# Mutating an antibody Fv against a MULE domain-containing protein

The target is a MULE domain-containing protein from Araneoidea, possibly a single domain of it.

Target sequence: MKAEDFLLVIMNASQKDMLKFYGNDTICLDFTHRMNAYGFDLATLLVLDDKREGYPAAFILSNRQDSTALKLAFAAIKDHTCIAPKALMTDDTESFF

Starting Fv, numbered sequentially along each of VH and VL: VH: EVQLEESGPELVRPGTSVKISCKASGYTFNLDFIGWVKQRPGHGFEWIGDIDPPFRVVTNNEKFRGKAILTADTSSSTAYMQLSSLTSEDSAVYFCARSQDGGAGLGYWGQGTSVTVSS VL: DIVLTQAAFSNPVTLGASASISCRSSKSLNGIFGFNEHYWYLQKPGQSPQLLIYQVSNRSSGAPDRFSGSGSGTDFTLRISRVEAEDVGVYYCAQTDILDETFGGGTKLEIK

This is the structural model for those sequences.
């Protein structure tokens, strides 16, 4: 049986507000452990608040963990919130926009 | 097998618009994107933008914002690019291409659509 | 904005010899997904481009084993270990810095 590809980006109203306030500087992408027996992956988009603490501002769930799926998720988040981040951090990496 | 077929060559006048189609076959629109690329002799390739057909989210190269409008029709498996206010600098071959499986590279390319803008 | 610079060959390449094509980015490429999103394409005469190398060093399914990619930061290289007549064309590097894509100017491979 062939599983269909899916991509789900979850943001509540508070998370959207946090993205609008803090998403234009550095954002962080954190890959969490698998959530279930089917091998789905969760990525968490974090913003840094005024205390420089990470706030989970979006959740990205997909049956794919590849650059295509993440590109689509970022495009959707940017389209929905109009953020223009200056830098993205993952693990020990840093990319500048 | 994934195949992309673009609409035929266009000879058009300055100041008009043209709409290029890119029909996909061998798959149903899914978690992939269709990118559009301009090739002019001596200028290499320029990325125009991407469209995510399931969500219809468009990412434009800022240079082409206002010049190119990307759309898609999932019922016909077709992506479109409309170029407006044509000038001689818009004369080029325009490619559509689908993302590769599992990566952000352009894995499958259409045959290209030649657009010639002549006075 | 990112600019990708590709050097031209000084001379046509000899059949069976190795060849290297360089691509230099104006910005360090650290990868926004934990991967360097650097690609190589070949456009043979009269054809659409084809993907050869993705994410720096991975060969696309259609790329012969004699093609290899390497690099990091600002410097990337495509190597052809044994040039064949069918390798004639223009080689383009490309990269993304999250949502945008940039192409190099191309390197034409000619065989003497």
């Amino acid at each position: 049986m062939k599983a269909e590809d899916f991509l789900l980006v979850i943001m509540n109203a508070s998370q959207k507000d946090m993205l609008k306030f803090y998403g234009n500087d550095t954002i962080c992408l954190d890959f969490t452990h698998r959530m279930n027996a089917y091998g789905f992956d969760l990525a968490t988009l974090l913003v840094l608040d005024d205390k420089r603490e990470g706030y989970p501002a979006a959740f990205i769930l997909s049956n794919r963990q590849d650059s295509t799926a993440l590109k689509l998720a970022f495009a959707a988040i940017k389209d929905h919130t109009c953020i223009a981040p200056k830098a993205l951090m993952t693990d020990d990496t840093e990319s500048f926009f | 097998e994934v195949q992309l077929e673009e609409s035929g060559p266009e000879l058009v006048r300055p100041g008009t618009s043209v709409k290029i189609s890119c029909k996909a076959s061998g798959y149903t629109f899914n978690l992939d994107f269709i990118g559009w690329v301009k090739q002019r002799p001596g200028h290499g390739f320029e990325w125009i933008g991407d469209i995510d057909p399931p969500f219809r989210v468009v990412t434009n190269n800022e240079k082409f914002r206002g010049k190119a409008i990307l759309t898609a029709d999932t019922s016909s498996s077709t992506a479109y690019m409309q170029l407006s206010s044509l000038t001689s600098e818009d004369s080029a071959v325009y490619f559509c291409a689908r993302s590769q499986d599992g990566g952000a590279g352009l894995g499958y390319w259409g045959q290209g659509t030649s657009v010639t803008v002549s006075s | 904005d990112i600019v990708l610079t590709q050097a031209a060959f000084s001379n046509p390449v000899t059949l069976g010899a190795s060849a290297s094509i360089s691509c230099r980015s104006s910005k360090s490429l650290n990868g926004i997904f934990g991967f360097n999103e650097h690609y190589w394409y070949l456009q043979k005469p009269g054809q659409s481009p084809q993907l050869l190398i993705y994410q720096v060093s991975n060969r696309s399914s259609g790329a012969p084993d004699r093609f290899s990619g390497s690099g990091s930061g600002t410097d990337f290289t495509l190597r052809i270990s044994r040039v064949e007549a069918e390798d004639v064309g223009v080689y383009y590097c490309a990269q993304t810095d999250i949502l945008d894509e940039t192409f190099g100017g191309g390197t034409k491979l000619e065989i003497k």

Every structure and binding outcome here is predicted by computation, and none is measured.

## VH Leu31 to Glu and VH Phe55 to Tyr

Do these mutations make a better or a worse binder?

Prediction: A better binder, and the mutant becomes the parent sequence.

In CDR-H1, Leu31 lay against target Asp5, Phe6, Leu7, Arg64 and Leu72. Glu31 instead touches target Lys2 and forms a backbone hydrogen bond with Met1. In CDR-H2, Phe55 touched target Leu7, whereas Tyr55 has no lasting partner. The pose shifts, bringing a salt bridge from VH Asp101 to target Arg64 and a backbone hydrogen bond from VH Gly102 to target Thr68. These may outweigh the lost packing, but neither mutation can be credited alone.

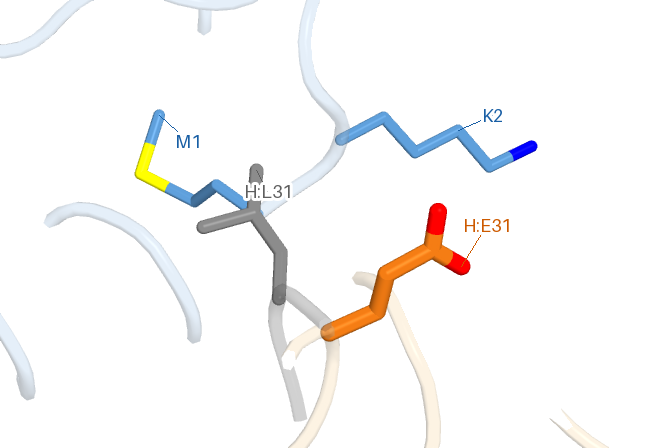
VH Leu31 to Glu near target Met1 and Lys2, with the old binder overlaid on the new pose, the old side chain gray, the new one orange and target residues blue. In every panel, a dashed line is a polar contact in that particular model; the text follows the consensus of the predictions, so the two can differ.

## VH Val57 to Leu

Is this mutation expected to enhance or reduce affinity?

Prediction: Expected to enhance it, so Leu57 is carried forward.

Val57 in CDR-H2 reached only target Ala75. Leucine, one carbon longer, also covers Ala76 and Asp79 on the same helix. Alanines leave a shallow nonpolar surface, which the added reach probably fills more completely.

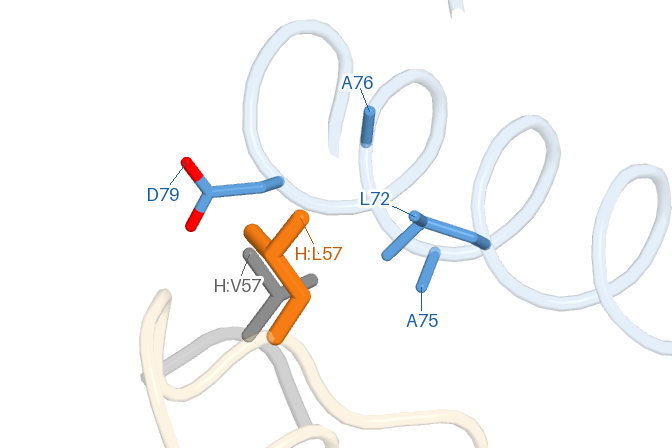
VH Val57 to Leu beside target Leu72, Ala75, Ala76 and Asp79.

## VH Asp52 to Phe and VH Val58 to Ile

Is binding better after these mutations, or not?

Prediction: Better, yes. Both join the parent sequence.

Asp52 in CDR-H2 held a charge against the nonpolar target Leu72. Phe52 keeps that contact and adds target Met1, a more natural setting for an aromatic ring. Ile58, like the valine before it, only grazes target Ala75 and Lys78. The contacts suggest that Phe52 matters more, though it is not tested alone.

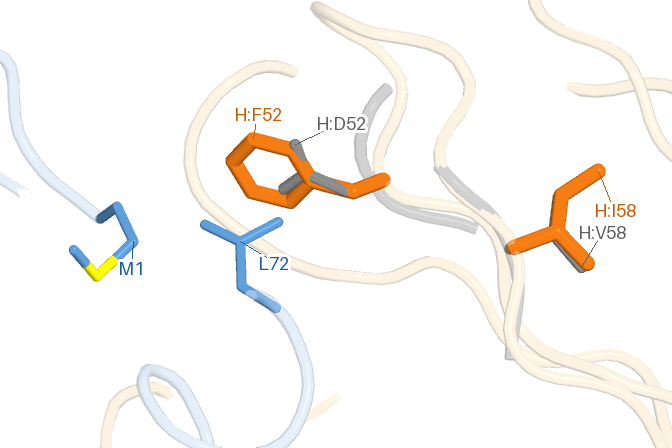
VH Asp52 to Phe and VH Val58 to Ile, with target Met1 and Leu72.

## VL Ser60 to Ala

Would you judge this mutant a better or a worse binder?

Prediction: Neither. It is comparable, and the parent sequence stays.

This CDR-L2 position makes no persistent target contact as serine or alanine, so removing the hydroxyl presumably costs nothing at the interface.

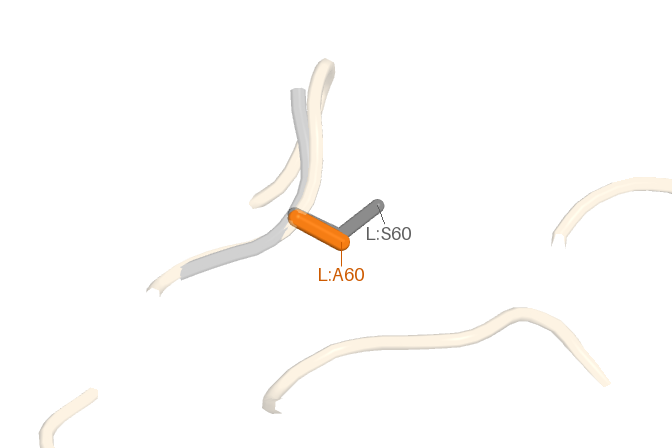
VL Ser60 to Ala, with no target residue near enough to draw.

## VH Ala104 to Leu

Should this mutation raise affinity or lower it?

Prediction: Expected to do neither, so Ala104 remains.

Alanine in CDR-H3 only brushes target Ser67, while leucine rests against both Ser67 and Lys71. These partners are polar, which may be why extra hydrocarbon earns little.

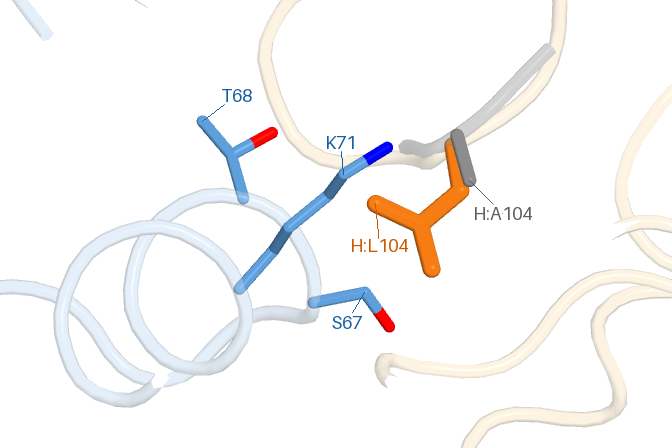
VH Ala104 to Leu beside target Ser67, Thr68 and Lys71.

## VL Phe33 to Tyr

Does binding improve with this mutation, or not?

Prediction: It is essentially unchanged, and Phe33 is kept.

In CDR-L1, either ring sits against target Phe31, Gln65 and Asp66. Tyrosine exchanges target Leu42 for Leu70, and its hydroxyl gains no hydrogen bond to the target. The trade looks even.

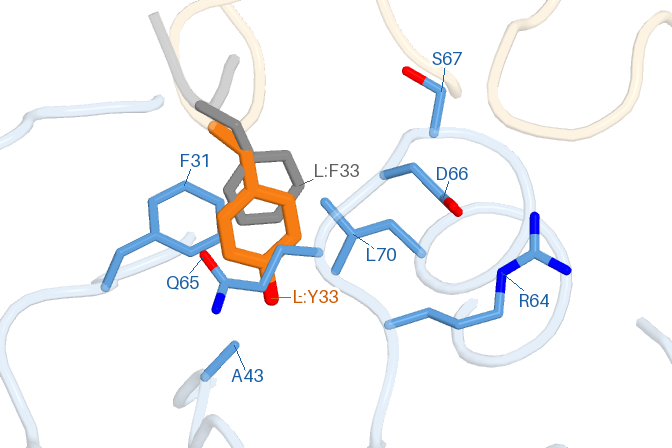
VL Phe33 to Tyr among target residues including Phe31, Gln65, Asp66 and Leu70.

## VH Asp101 to Ile

Does this mutation leave the Fv a better or a worse binder?

Prediction: A far worse binder. The parent sequence keeps Asp101.

The aspartate in CDR-H3 forms a salt bridge with target Arg64. Isoleucine cannot pair with that charge and merely leans on target Lys2. So large a loss from one mutation suggests that the bridge anchors the pose.

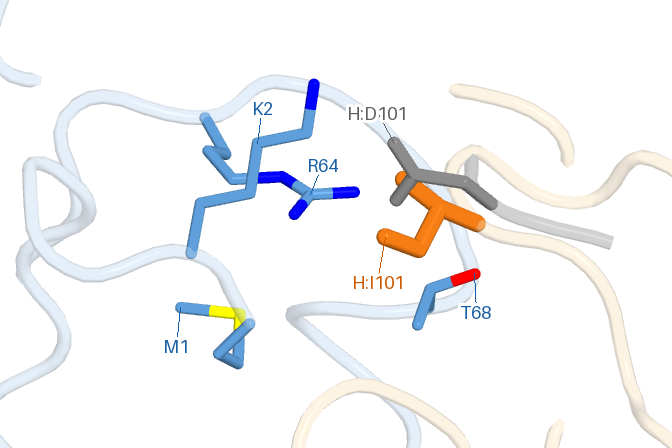
VH Asp101 to Ile with target Met1, Lys2, Arg64 and Thr68.

## VH Phe33 to Trp

Is this mutation likely to be affinity-enhancing or affinity-reducing?

Prediction: Expected to be reducing, so it is dropped.

Phe33 in CDR-H1 lies on target Lys71 and Leu72. Tryptophan keeps both, adds Ala75 and hydrogen bonds to the backbone of Thr68. However, VH Gly103 loses its own bond to target Thr68, and VH Thr59 and VH Glu62 lose packing. The larger ring may gain its contacts by unseating other residues.

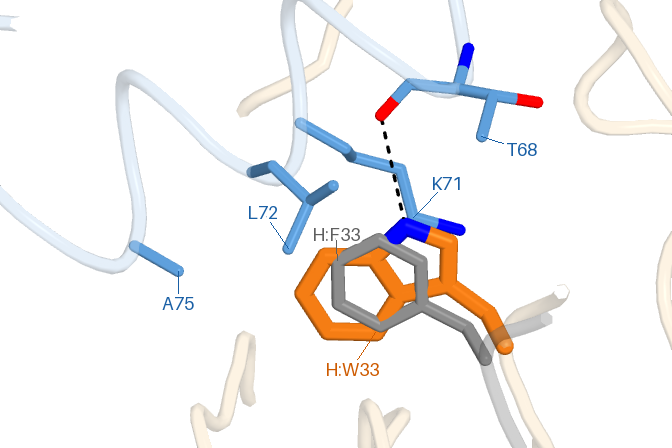
VH Phe33 to Trp against target Thr68, Lys71, Leu72 and Ala75.

## VL Gly31 to Gln and VL Ile98 to Leu

Is binding any better with this pair?

Prediction: Not better, but about the same. Neither is retained.

Gly31 in CDR-L1 had no regular partner, and Gln31 adds a backbone hydrogen bond to target Thr90. In CDR-L3, Ile98 touched target Ser67, Leu70, Lys71 and Phe74, of which leucine keeps only Leu70. A gain may offset a loss, or both may be minor.

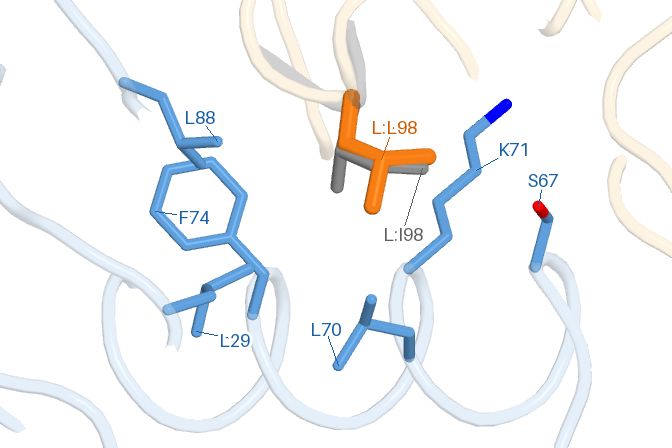
VL Ile98 to Leu near target Ser67, Leu70, Lys71 and Phe74.

## VH Phe33 to Asp and VH Gly102 to Asn

Do these two mutations give a better or a worse binder?

Prediction: A far worse binder, and both are discarded.

The mutant has no reliable modelled pose, so its contacts cannot be read. Aspartate removes the ring that covered target Lys71 and Leu72, and asparagine might distort the CDR-H3 backbone that bonded to target Thr68. Either or both could be responsible.

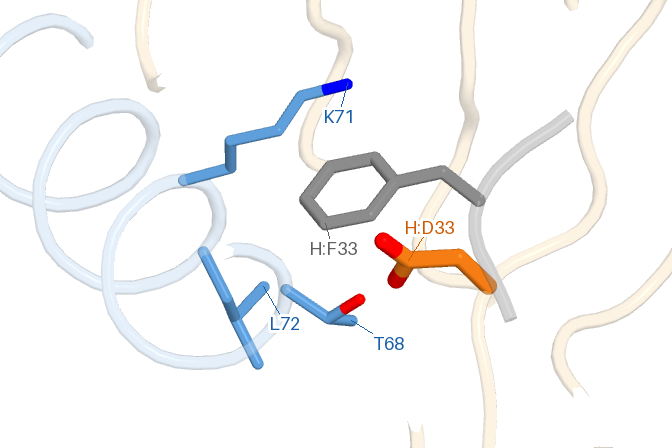
VH Phe33 to Asp, with target Thr68, Lys71 and Leu72.

## VH Leu57 to Met and VH Ser99 to Ala

Are these mutations expected to strengthen or weaken affinity?

Prediction: Expected to weaken it, so the parent sequence stands.

Met57 still covers target Ala75 and Ala76 but exchanges Asp79 for Leu72. In CDR-H3, Ala99 gives up serine's faint contact with target Lys71. Flexible methionine may fit the helix less snugly than leucine, although Ala99 could also contribute.

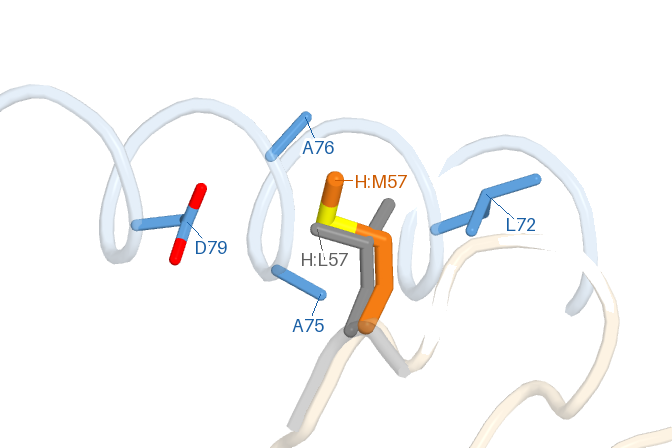
VH Leu57 to Met beside target Leu72, Ala75, Ala76 and Asp79.

## VL Leu99 to Asn

After this mutation, is binding better or not?

Prediction: It is worse, and Leu99 stays.

Leucine in CDR-L3 occupies a nonpolar patch formed by target Phe74, Pro85, Ala87 and Leu88. Asparagine leaves it, hydrogen bonding to target Lys78 and touching Phe97. The pose shifts, and VH Thr59 loses target Phe74 and Ala75. The new contacts apparently cannot replace the hydrophobic packing.

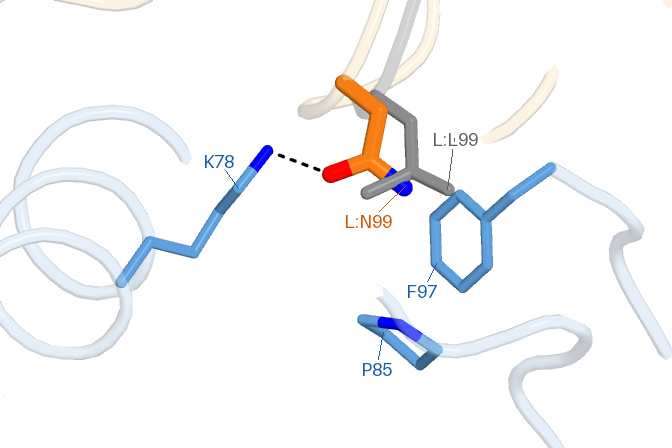
VL Leu99 to Asn near target Lys78, Pro85 and Phe97, with the old binder overlaid on the new pose.

## VH Ser99 to His and VL Gly31 to Gln

How would you rate this mutant, as a better or a worse binder?

Prediction: Neither. It stays comparable and is not adopted.

His99 rests on target Lys71, which serine scarcely reached. Gln31, unlike glycine, makes a backbone hydrogen bond to target Thr90 and touches Asp92. The contacts do not explain why these additions bring no benefit.

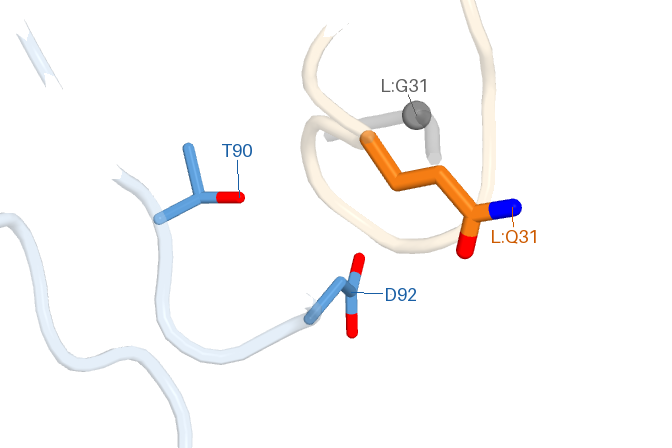
VL Gly31 to Gln beside target Thr90 and Asp92.

## VL Asp97 to Glu and VL Ile98 to Pro

Should we expect this pair to enhance or reduce affinity?

Prediction: Expected to reduce it, so neither is carried forward.

Position 97 only trades a glancing contact with target Leu88 for one with Ser95. Pro98 abandons the target helix that isoleucine covered and meets Leu88, Ser95, Phe96 and Phe97, while VL Leu99 loses target Pro85 and Ala87. Proline's restricted backbone may reshape CDR-L3, but its effect is not isolated.

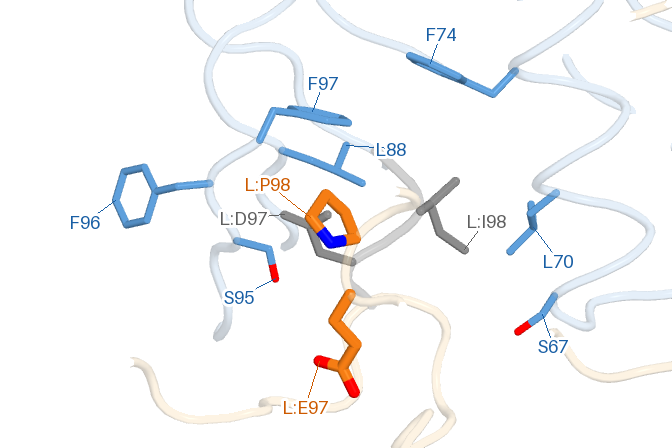
VL Asp97 to Glu and VL Ile98 to Pro, with target residues including Leu70, Phe74, Leu88 and Phe96.

## VH Asp50 to Ile and VH Asp101 to Asn

Do these mutations improve binding, or not?

Prediction: No, it is far worse. Both aspartates remain.

No dependable pose emerges. In the parent sequence, Asp50 in CDR-H2 pairs with target Lys71 and Asp101 with target Arg64. Neutralizing both removes two salt bridges, a plausible cause, though the share of each is unknown.

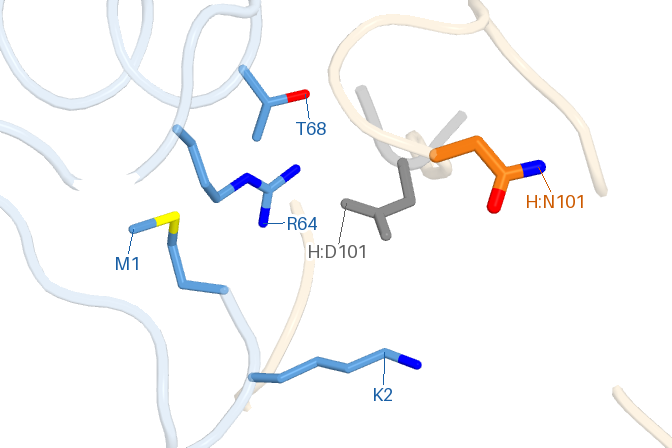
VH Asp101 to Asn with target Met1, Lys2, Arg64 and Thr68.

## VH Leu57 to Gly and VH Asp101 to Gly

Is the binder better or worse with these two glycines?

Prediction: Far worse, and the parent sequence is unchanged.

Gly57 retains only a trace of contact with target Ala75, where leucine covered three helix residues. Gly101 loses the bridge to target Arg64 and just skims Thr68, and VH Gly102 loses its bond to that threonine. This fits the importance of Asp101, although the lost leucine may add to the cost.

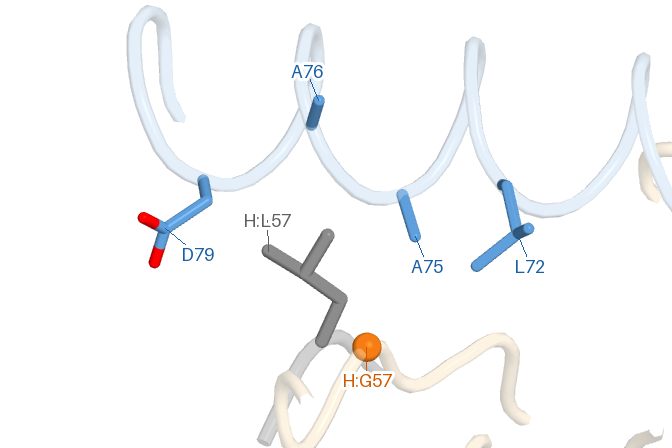
VH Leu57 to Gly near target Leu72, Ala75, Ala76 and Asp79.

## VH Phe52 to Tyr and VL Phe33 to Leu

Is affinity expected to rise or fall with these mutations?

Prediction: Expected to do neither, so both phenylalanines stay.

Tyr52 still touches target Leu72 and replaces packing on Met1 with a hydrogen bond to its backbone. Leu33 keeps target Phe31, Gln65 and Asp66 but loses Leu42. Both sites seem to tolerate a related, largely nonpolar side chain.

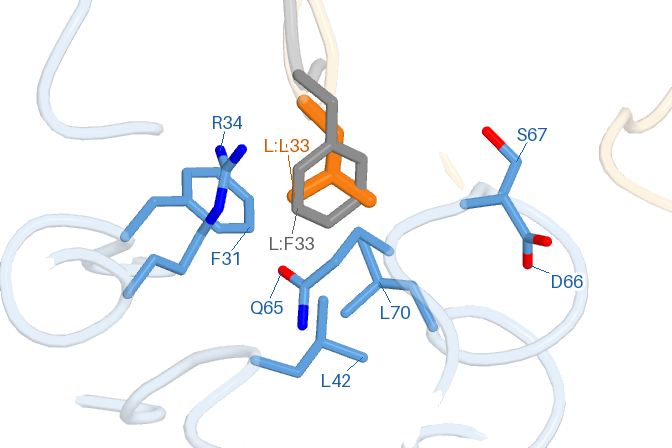
VL Phe33 to Leu among target residues including Phe31, Leu42, Gln65 and Asp66.

## What this target wants from a binder

The best design carries VH Glu31, Phe52, Tyr55, Leu57 and Ile58, with VL unchanged. It is predicted to bind far better than the starting Fv, with moderate confidence in the modelled interface.

Best design: VH: EVQLEESGPELVRPGTSVKISCKASGYTFNEDFIGWVKQRPGHGFEWIGDIFPPYRLITNNEKFRGKAILTADTSSSTAYMQLSSLTSEDSAVYFCARSQDGGAGLGYWGQGTSVTVSS VL: DIVLTQAAFSNPVTLGASASISCRSSKSLNGIFGFNEHYWYLQKPGQSPQLLIYQVSNRSSGAPDRFSGSGSGTDFTLRISRVEAEDVGVYYCAQTDILDETFGGGTKLEIK

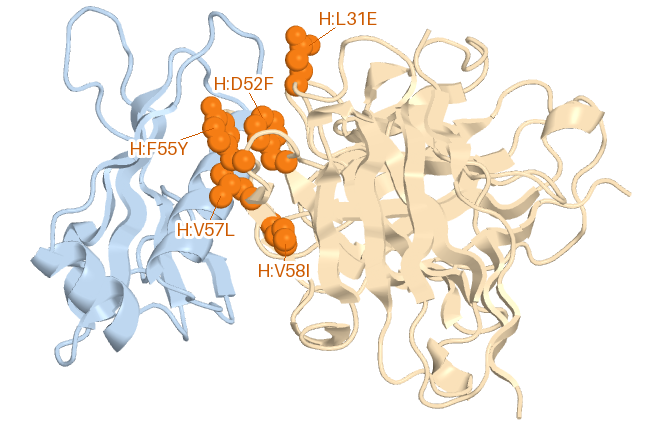
The whole final complex, with the target pale blue, the binder pale orange and side chains that differ from the start as orange spheres.

The predictions favor acidic residues facing the target's positive charges. The clearest case is VH Asp101 opposite target Arg64, since every mutant lacking it fares far worse. VH Asp50 pairs with target Lys71, though it is never tested alone.

They also favor well-fitted nonpolar side chains along the target helix from Ser67 to Asp79: phenylalanine at VH 33, an aromatic ring at VH 52, leucine at VH 57 and isoleucine or leucine at VL 98. VL Leu99 suits the patch around target Phe74 and Leu88, while the backbones of VH Gly102 and Gly103 hold target Thr68.

The predictions argue against neutralizing VH Asp101, enlarging VH Phe33 to tryptophan or replacing VL Leu99 with asparagine, and less certainly against proline at VL 98. Added contacts at VH 99, VH 104 or VL 31 bring no predicted gain.